# Mutating a minibinder against an Mpv17-like protein

The target is the mitochondrial inner membrane protein Mpv17-like from Comatulida.

Target sequence: MRPLQLYLHLLKTHPYKTQATVTGGLFLISDIISQQLIEKKGLKSHDFIRTLRQTAVGFIITGPLIYKYYKTLEKFVGGHVMVQPIKKMIIDQTLFAPSYICMYFAVIGYTSGMDTTQVKEKLQKDFKSTMIMNWKVWPFVQICNFYFIPLQHRAITTNSVAVIWNTYLSWKANAVKNDDVTSQ

Starting minibinder sequence: SKKEEIRERIEDLIEFIKFVAFFLEIVKFFPGDDDPEVKEAVKEIQSIALELVAEIVTEELEEILEELEEEE

The two are predicted to dock like this:
């Protein structure tokens, strides 16, 4: 059985488990890219506990949540073919995205040992810039996806952009301002 | 049956409303803001989202009422 056919079969038979596993794998890949290509840490300096934390968040929380969100969104957002993508994008960018970003930073913060005060400080520092970057990327992606990509391929398109986006989120959520570079 | 279909539609609608409430509760932990303009923009955007959700709920409820009228 080809890998694509196996994926589609598992998605039909075990949707939550498959979504959790795929999302966990995507977060794993995104964090590896973040640490090795963006932060240029090299293998010896790679924070494997961070990678595990990101993978666990993707597997336990994000995968099941996004599956339920898209399923719910598809069920209830109706109307004319030309209007549906706009309604979905508006809900996605005004309700889901702000809520998810808050939740993501909170979960990463708490699982990293932060208390509530530290989580609030992280959100106060990083939420605005993260939302601005989100609004630069995702409205365009979702409009193109909903208008031009057939339904059966929309998940692949979204998942591809999500790898890049989750790389950014992993870097942003785990960013530490270091003065190590100043010694040069 | 038609009555069972209507019950399922109402249960699904309740789940949808609870799902929206879940997202709104998460934003309550939004860190406040250092920038009043950003805070106001977020409130306006969320108001737009809630208006769209209210429209969706209203349309579904109106369709359910039409189904109940046909049941007579």
């Amino acid at each position: 059985m080809r890998p694509l056919q196996l994926y589609l079969h598992l998605l039909k038979t075990h949707p939550y488990k498959t979504q959790a596993t795929v999302t966990g794998g995507l977060f794993l890949i995104s964090d590896i890219i973040s640490q090795q290509l963006i932060e240029k840490k090299g293998l010896k300096s790679h924070d494997f506990i961070r990678t595990l934390r990101q993978t666990a968040v993707g597997f336990i929380i994000t995968g099941p949540l996004i599956y339920k969100y898209y399923k719910t969104l598809e069920k209830f957002v109706g109307g004319h073919v030309m209007v549906q993508p706009i309604k979905k994008m508006i809900i996605d960018q005004t309700l889901f995205a702000p809520s998810y970003i808050c939740m993501y930073f909170a979960v990463i913060g708490y699982t990293s040992g932060m208390d509530t005060t530290q989580v609030k400080e992280k959100l106060q520092k990083d939420f605005k810039s993260t939302m601005i970057m989100n609004w630069k990327v995702w409205p365009f992606v979702q409009i193109c996806n909903f208008y031009f990509i057939p339904l059966q391929h929309r998940a692949i398109t979204t998942n591809s952009v999500a790898v890049i986006w989750n790389t950014y989120l992993s870097w942003k959520a785990n960013a530490v301002k270091n003065d190590d570079v100043t010694s040069q | 049956s038609k009555k069972e279909e209507i019950r399922e539609r109402i249960e699904d609608l309740i789940e949808f409303i609870k799902f929206v409430a879940f997202f709104l509760e998460i934003v309550k932990f939004f860190p406040g803001d250092d920038d009043p303009e950003v805070k106001e923009a977020v409130k306006e955007i969320q108001s737009i989202a809630l208006e769209l959700v209210a429209e969706i709920v209203t349309e579904e409820l109106e369709e359910i009422l039409e189904e109940l009228e046909e049941e007579e």

Every structure and every effect on binding described here is computed rather than measured.

## 1. A49->G

A49->G, in the binder's second helix, gives a better predicted binder than the starting design. The starting design cannot be placed on the target with confidence, so A49 has no reliable contacts to compare. The mutant does settle into a pose, with G49 just brushing the target's T94 and L95.

Glycine has no side chain and usually costs a helix some stability. Its advantage here may be room: removing even a methyl group could let the helix lie closer to the target. This mutant becomes the incumbent, the best design so far and the basis for the next mutation.

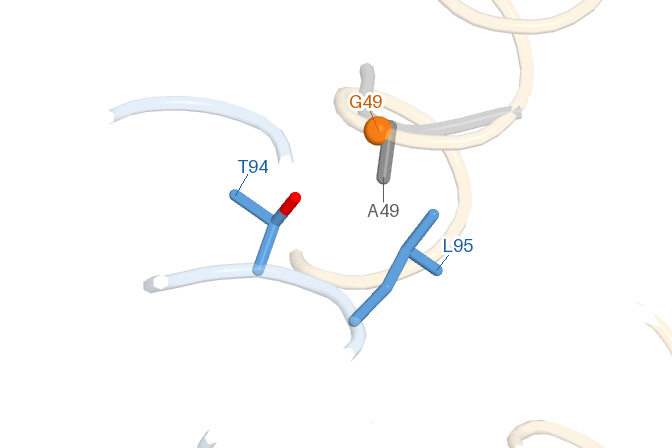
A49->G beside the target's T94 and L95, with the old side chain in gray, the new residue in orange and target residues in blue. Dashes in these pictures mark polar contacts in a single prediction; the text counts only contacts that most of the models share.

## 2. F23->Y

With F23->Y in the first helix, the design is a far poorer predicted binder than the incumbent. The binder's F23 rests against target residues Y69, L95, F96 and S99, and its backbone forms a hydrogen bond with S99. With tyrosine there, no reliable pose emerges.

Tyrosine adds only a hydroxyl, but that group needs space and a hydrogen-bonding partner. This largely nonpolar patch probably offers it too little of one or both. F23 stays.

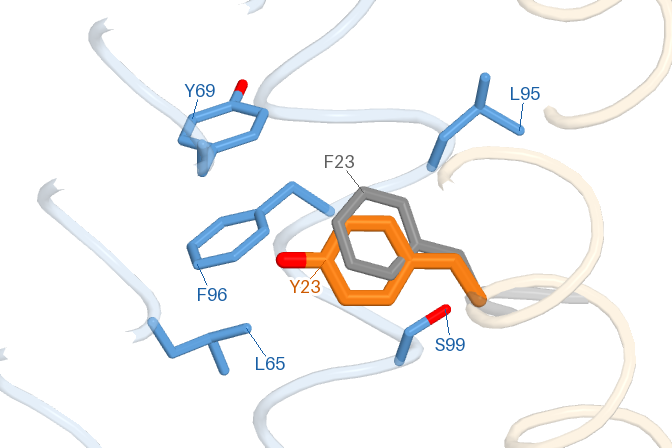
F23->Y with target residues L65, Y69, L95, F96 and S99.

## 3. I26->H

I26->H makes a poorer predicted binder. The binder's I26, about one helical turn beyond position 23, lies against the target's S99 and M103, while the histidine mutant has no dependable pose. A branched hydrocarbon suits a methionine neighbor, and a flat, polar imidazole is likely a worse match in both shape and chemistry. The incumbent keeps I26.

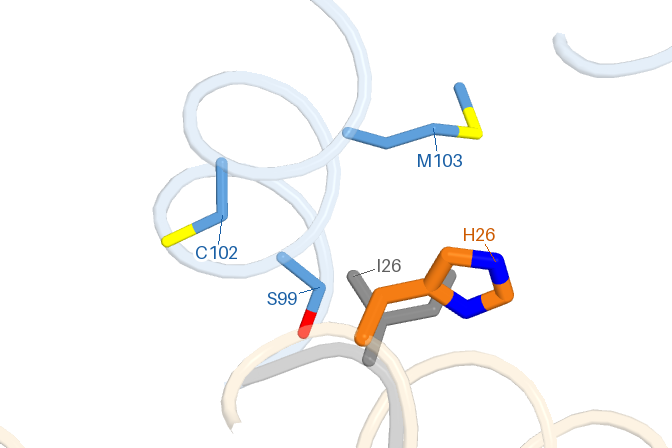
I26->H near the target's S99, C102 and M103.

## 4. I45->L

I45->L leaves predicted binding about where it was. At this position in the binder's second helix, both side chains pack against the target's T94 and W135. They have the same size and differ in where they branch, which suggests that the site accepts a medium hydrophobic group without demanding an exact shape. I45 is retained.

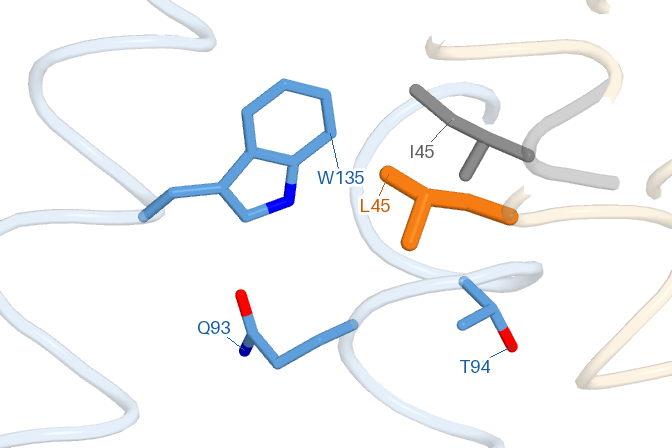
I45->L alongside target residues Q93, T94 and W135.

## 5. F23->M and A41->Y

Together, F23->M and A41->Y produce a better predicted binder. In the first helix, M23 gives up the contact with the target's Y69 but keeps L95, F96 and S99, including the backbone hydrogen bond. In the second, A41 had no lasting contact, whereas Y41 reaches the target's K128 and W135. Elsewhere, the binder's E37 gains a salt bridge to target K128, and its F19 loses contact with target K68.

Methionine is flexible and nonpolar, and a tyrosine ring can pack against both a tryptophan and the hydrocarbon stem of a lysine. Either could contribute, and neither is tested alone. Both pass into the new incumbent.

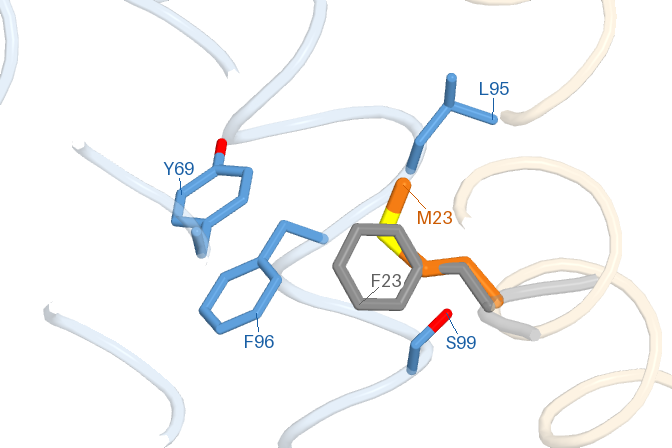
F23->M with the target's Y69, L95, F96 and S99.

## 6. L50->M

The L50->M mutant is neither a better nor a poorer predicted binder to any clear degree. Methionine, on the binder's second helix, touches the target's L95 just as leucine does. One nonpolar chain appears to stand in for another of similar size, and the incumbent holds on to L50.

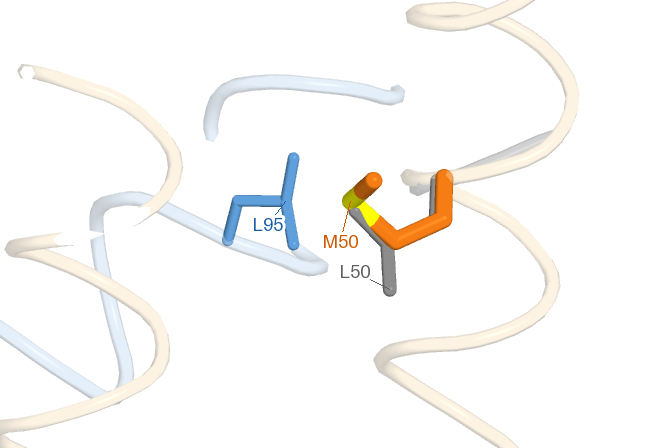
L50->M next to target residue L95.

## 7. G49->K and L50->V

Combining G49->K with L50->V yields a much poorer predicted binder. In the incumbent, G49 grazes the target's T94 and L95, and L50 leans on L95. The mutant has no trustworthy pose.

Lysine puts a long, charged chain where the second helix may need a close approach. Valine is shorter than leucine and less comfortable in a helix. Crowding at 49 would fit the earlier gain from glycine, but the pair does not reveal which mutation is responsible. Both are discarded.

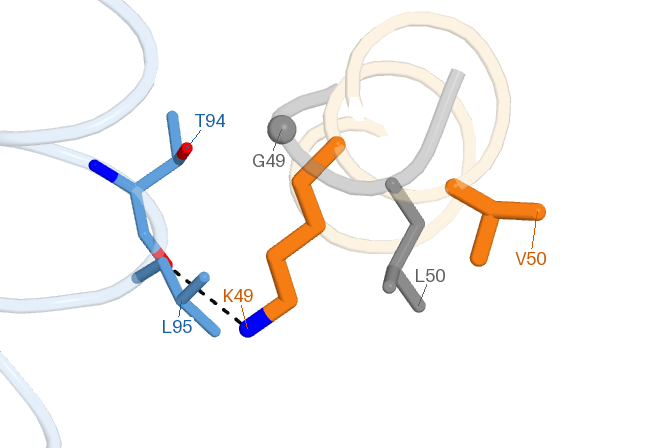
G49->K and L50->V opposite the target's T94 and L95.

## 8. D35->S

Predicted binding is essentially unchanged by D35->S. The binder's D35, in the loop between its helices, makes only glancing contact with the target's Q124, and the shorter serine makes no consistent contact. Neither that touch nor the negative charge seems to matter much. D35 remains.

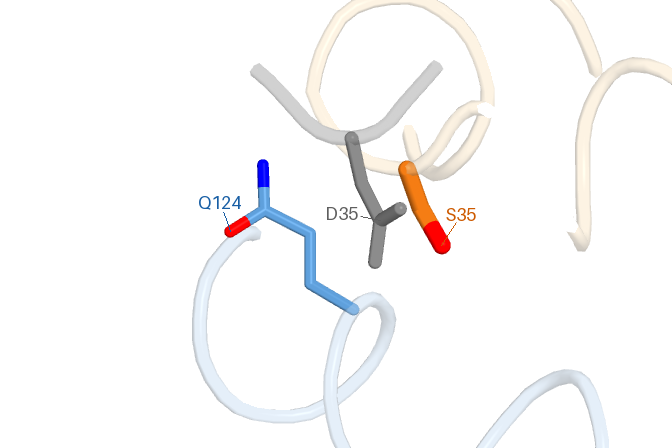
D35->S with target residue Q124.

## 9. F16->W, E37->W, I45->W and G49->W

F16->W, E37->W, I45->W and G49->W add up to a far poorer predicted binder. Before mutation, F16 in the binder's first helix packs against the target's T72 and F76. In the second helix, E37 pairs with target K128, I45 meets T94 and W135, and G49 skims T94 and L95. Afterwards, the binder cannot be placed reliably.

Tryptophan offers a large packing surface, but only where there is room for it. These substitutions probably overfill the interface, and they also remove a salt bridge. Replacing glycine is the greatest jump in size, though no single mutation can be blamed. The incumbent stands.

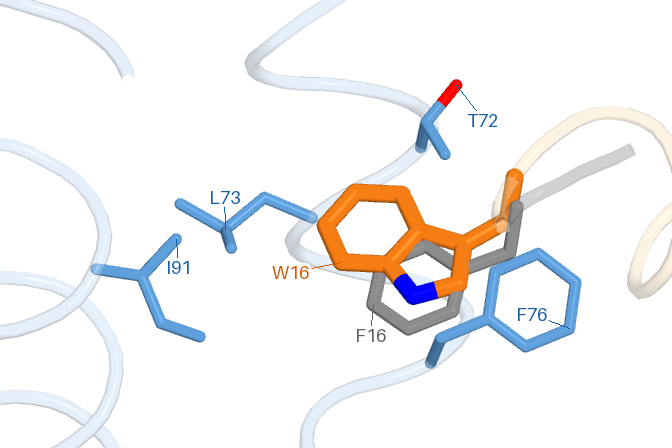
F16->W among target residues T72, L73, F76 and I91.

## 10. D34->E

D34->E gives about as good a predicted binder as the incumbent. Glutamate keeps the charge and adds a methylene, turning this loop residue's faint touch on the target's Q124 into fuller packing. The closer contact brings no evident benefit, perhaps because flexible polar groups are equally well served by water. D34 is kept.

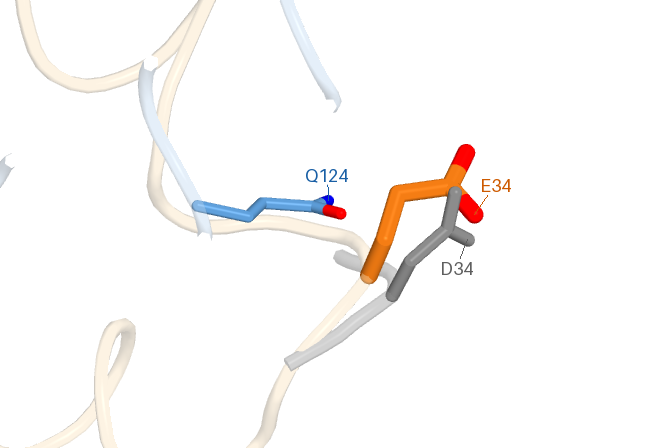
D34->E beside the target's Q124.

## 11. M23->L, L24->V, Y41->F and V42->I

The set M23->L, L24->V, Y41->F and V42->I makes little difference to predicted binding. In the binder's first helix, L23 preserves the packing on target L95, F96 and S99 and the backbone hydrogen bond to S99. V24, like L24, only grazes L95 and S99. In the second helix, F41 keeps the target's W135 but loses K128, and I42 meets F127 as valine did. The binder's P31 also loses contact with target C102.

These conservative swaps preserve most of the nonpolar surface, which may explain the tolerance, although gains and losses could be cancelling. None is carried forward.

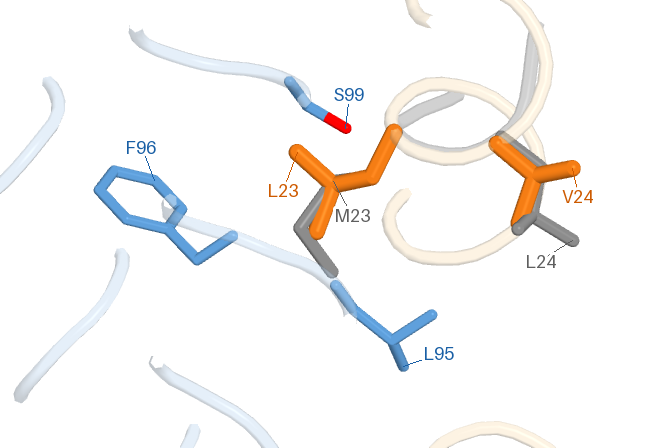
M23->L and L24->V with target residues L95, F96 and S99.

## 12. D34->N

With D34->N, predicted binding stays roughly level. The neutral amide makes no stable target contact, where the binder's aspartate lightly touches target Q124. Since glutamate is also tolerated, this loop position seems to depend little on charge or reach. The incumbent is unchanged.

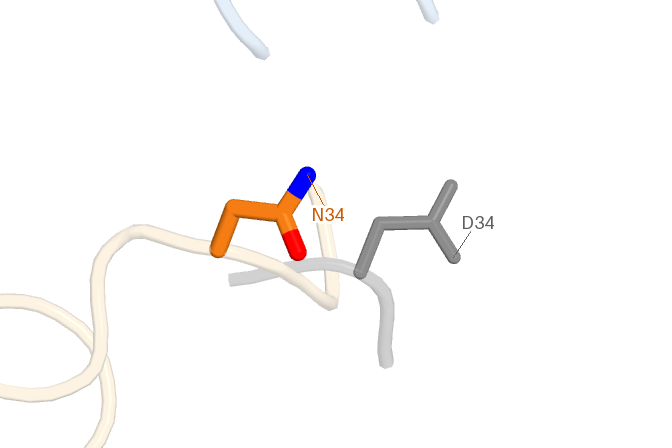
D34->N, with the old binder overlaid on the new pose and no target residue near enough to draw.

## 13. P31->L, E37->A, Q46->H and E60->N

A better predicted binder results from P31->L, E37->A, Q46->H and E60->N. At the end of the binder's first helix, P31 contacts only the target's C102, while L31 also reaches L123 and F127. In the second helix, A37 forfeits the salt bridge to target K128, and H46 trades glutamine's packing on L95 for light touches on T94, L95 and P98. E60 had no steady partner, but N60 packs on the target's F76 and hydrogen-bonds to its backbone. The binder's Y41 also picks up target F127, while M23 loses its backbone hydrogen bond to S99.

Leucine filling a hydrophobic patch and asparagine finding a backbone partner are both plausible gains, but their effects cannot be separated. The K128 salt bridge is evidently dispensable in this combination. The new incumbent carries all four mutations.

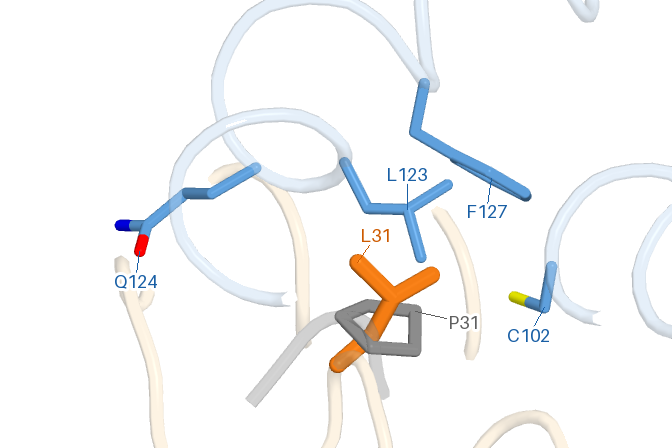
P31->L with the target's C102, L123, Q124 and F127.

## 14. F19->Y, V27->I, F30->W and L31->T

F19->Y, V27->I, F30->W and L31->T, all in the first helix, make a much poorer predicted binder. Y19 reaches the target's Y69, where F19 had no steady contact, and I27 keeps valine's contacts with target P98 and S99. W30 retains the target residues around F30, namely C102, A106, V119 and L123, and adds Y110, T116 and K120. T31 holds on to target F127 but loses C102 and L123.

Elsewhere, the binder's L24 packs on target L95 and its E59 forms a salt bridge with K87. Packing is lost between binder I26 and target M103, Y41 and K128, and N60 and F76.

New contacts do not guarantee a better fit. The bulky tryptophan may displace the helix, or the small, polar threonine may leave the hydrophobic patch poorly covered, but the contacts do not settle the cause. The incumbent stays in place.

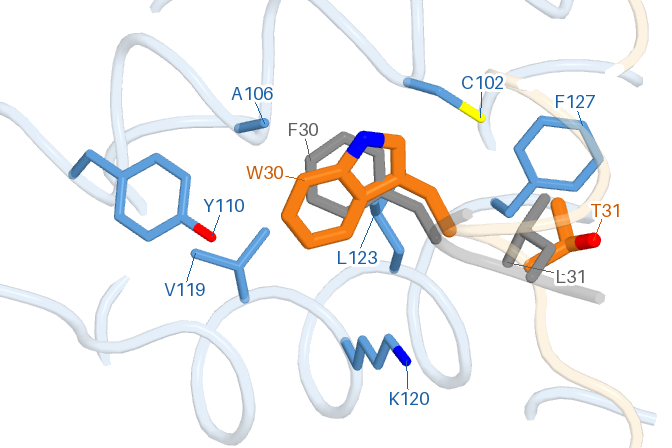
F30->W and L31->T among target residues C102, A106, Y110, V119, K120, L123 and F127.

## 15. L13->Q

L13->Q gives a better predicted binder. Leucine and glutamine both pack against the target's F76 from the binder's first helix, and the differences appear elsewhere. The binder's E15 gains contact with target T72, and F16 adds Y69 and L73. Meanwhile, the binder's D12 loses its salt bridge to target K75, and both D12 and N60 stop packing on F76.

Glutamine can lay its methylenes against a ring while its amide faces water. A small shift that seats F16 more fully might explain the gain, though the contact at position 13 does not. Q13 is carried forward.

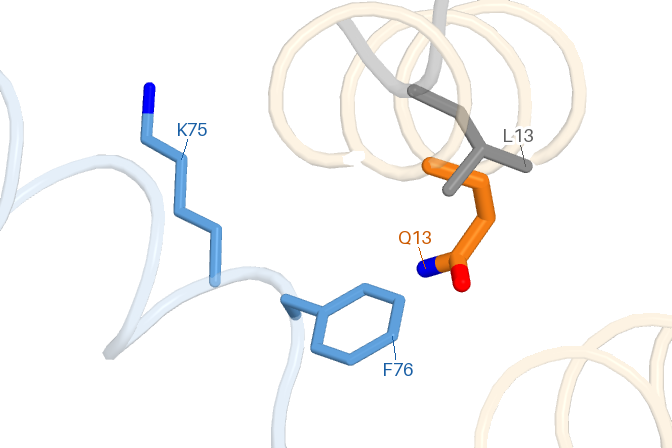
L13->Q near the target's K75 and F76.

## The resulting design

The mutant from trial 15 is the best overall. It is a far better predicted binder than the starting design and has a confidently modelled interface. It carries L13->Q, F23->M, P31->L, E37->A, A41->Y, Q46->H, A49->G and E60->N.

Final sequence: SKKEEIRERIEDQIEFIKFVAFMLEIVKFFLGDDDPAVKEYVKEIHSIGLELVAEIVTENLEEILEELEEEE

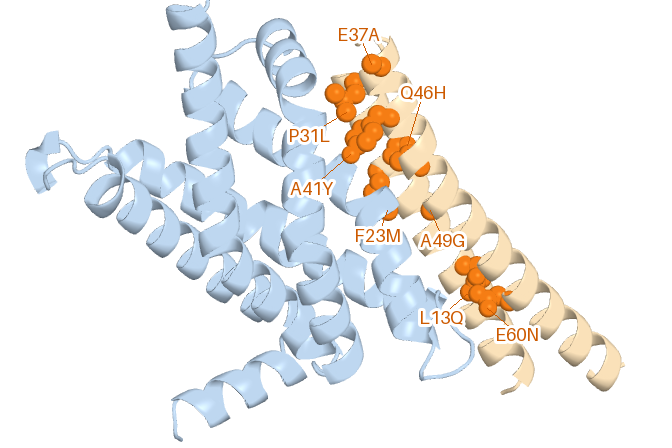
The whole final complex, with the target in pale blue, the binder in pale orange and side chains that differ from the start as orange spheres.

## What this target wants from a binder

The predictions favor a long, mostly hydrophobic face across both binder helices. On the first, F16 and F19 cover the region around the target's Y69, while M23, I26 and V27 surround S99. F30 and L31 fill the patch around target C102 and L123. Position 23 appears to suit phenylalanine, methionine or leucine, and position 26 prefers isoleucine to histidine.

On the second helix, the models favor an aromatic residue at 41 against the target's F127 and W135, medium nonpolar side chains at 45 and 50, and glycine at 49. The binder's L52, V53, I56 and V57 extend the packing toward target I91 and F76, though they are never varied.

Polar residues fit at the margins: the binder's Q13 and N60 meet target F76, and E15 and E59 pair with K68 and K87. Loop positions 34 and 35 appear to matter little. The predictions argue against tyrosine at 23 and histidine at 26. Less certainly, because these changes come only in combinations, they also disfavor large side chains at 49, tryptophans crowded into the interface and a small polar residue at 31.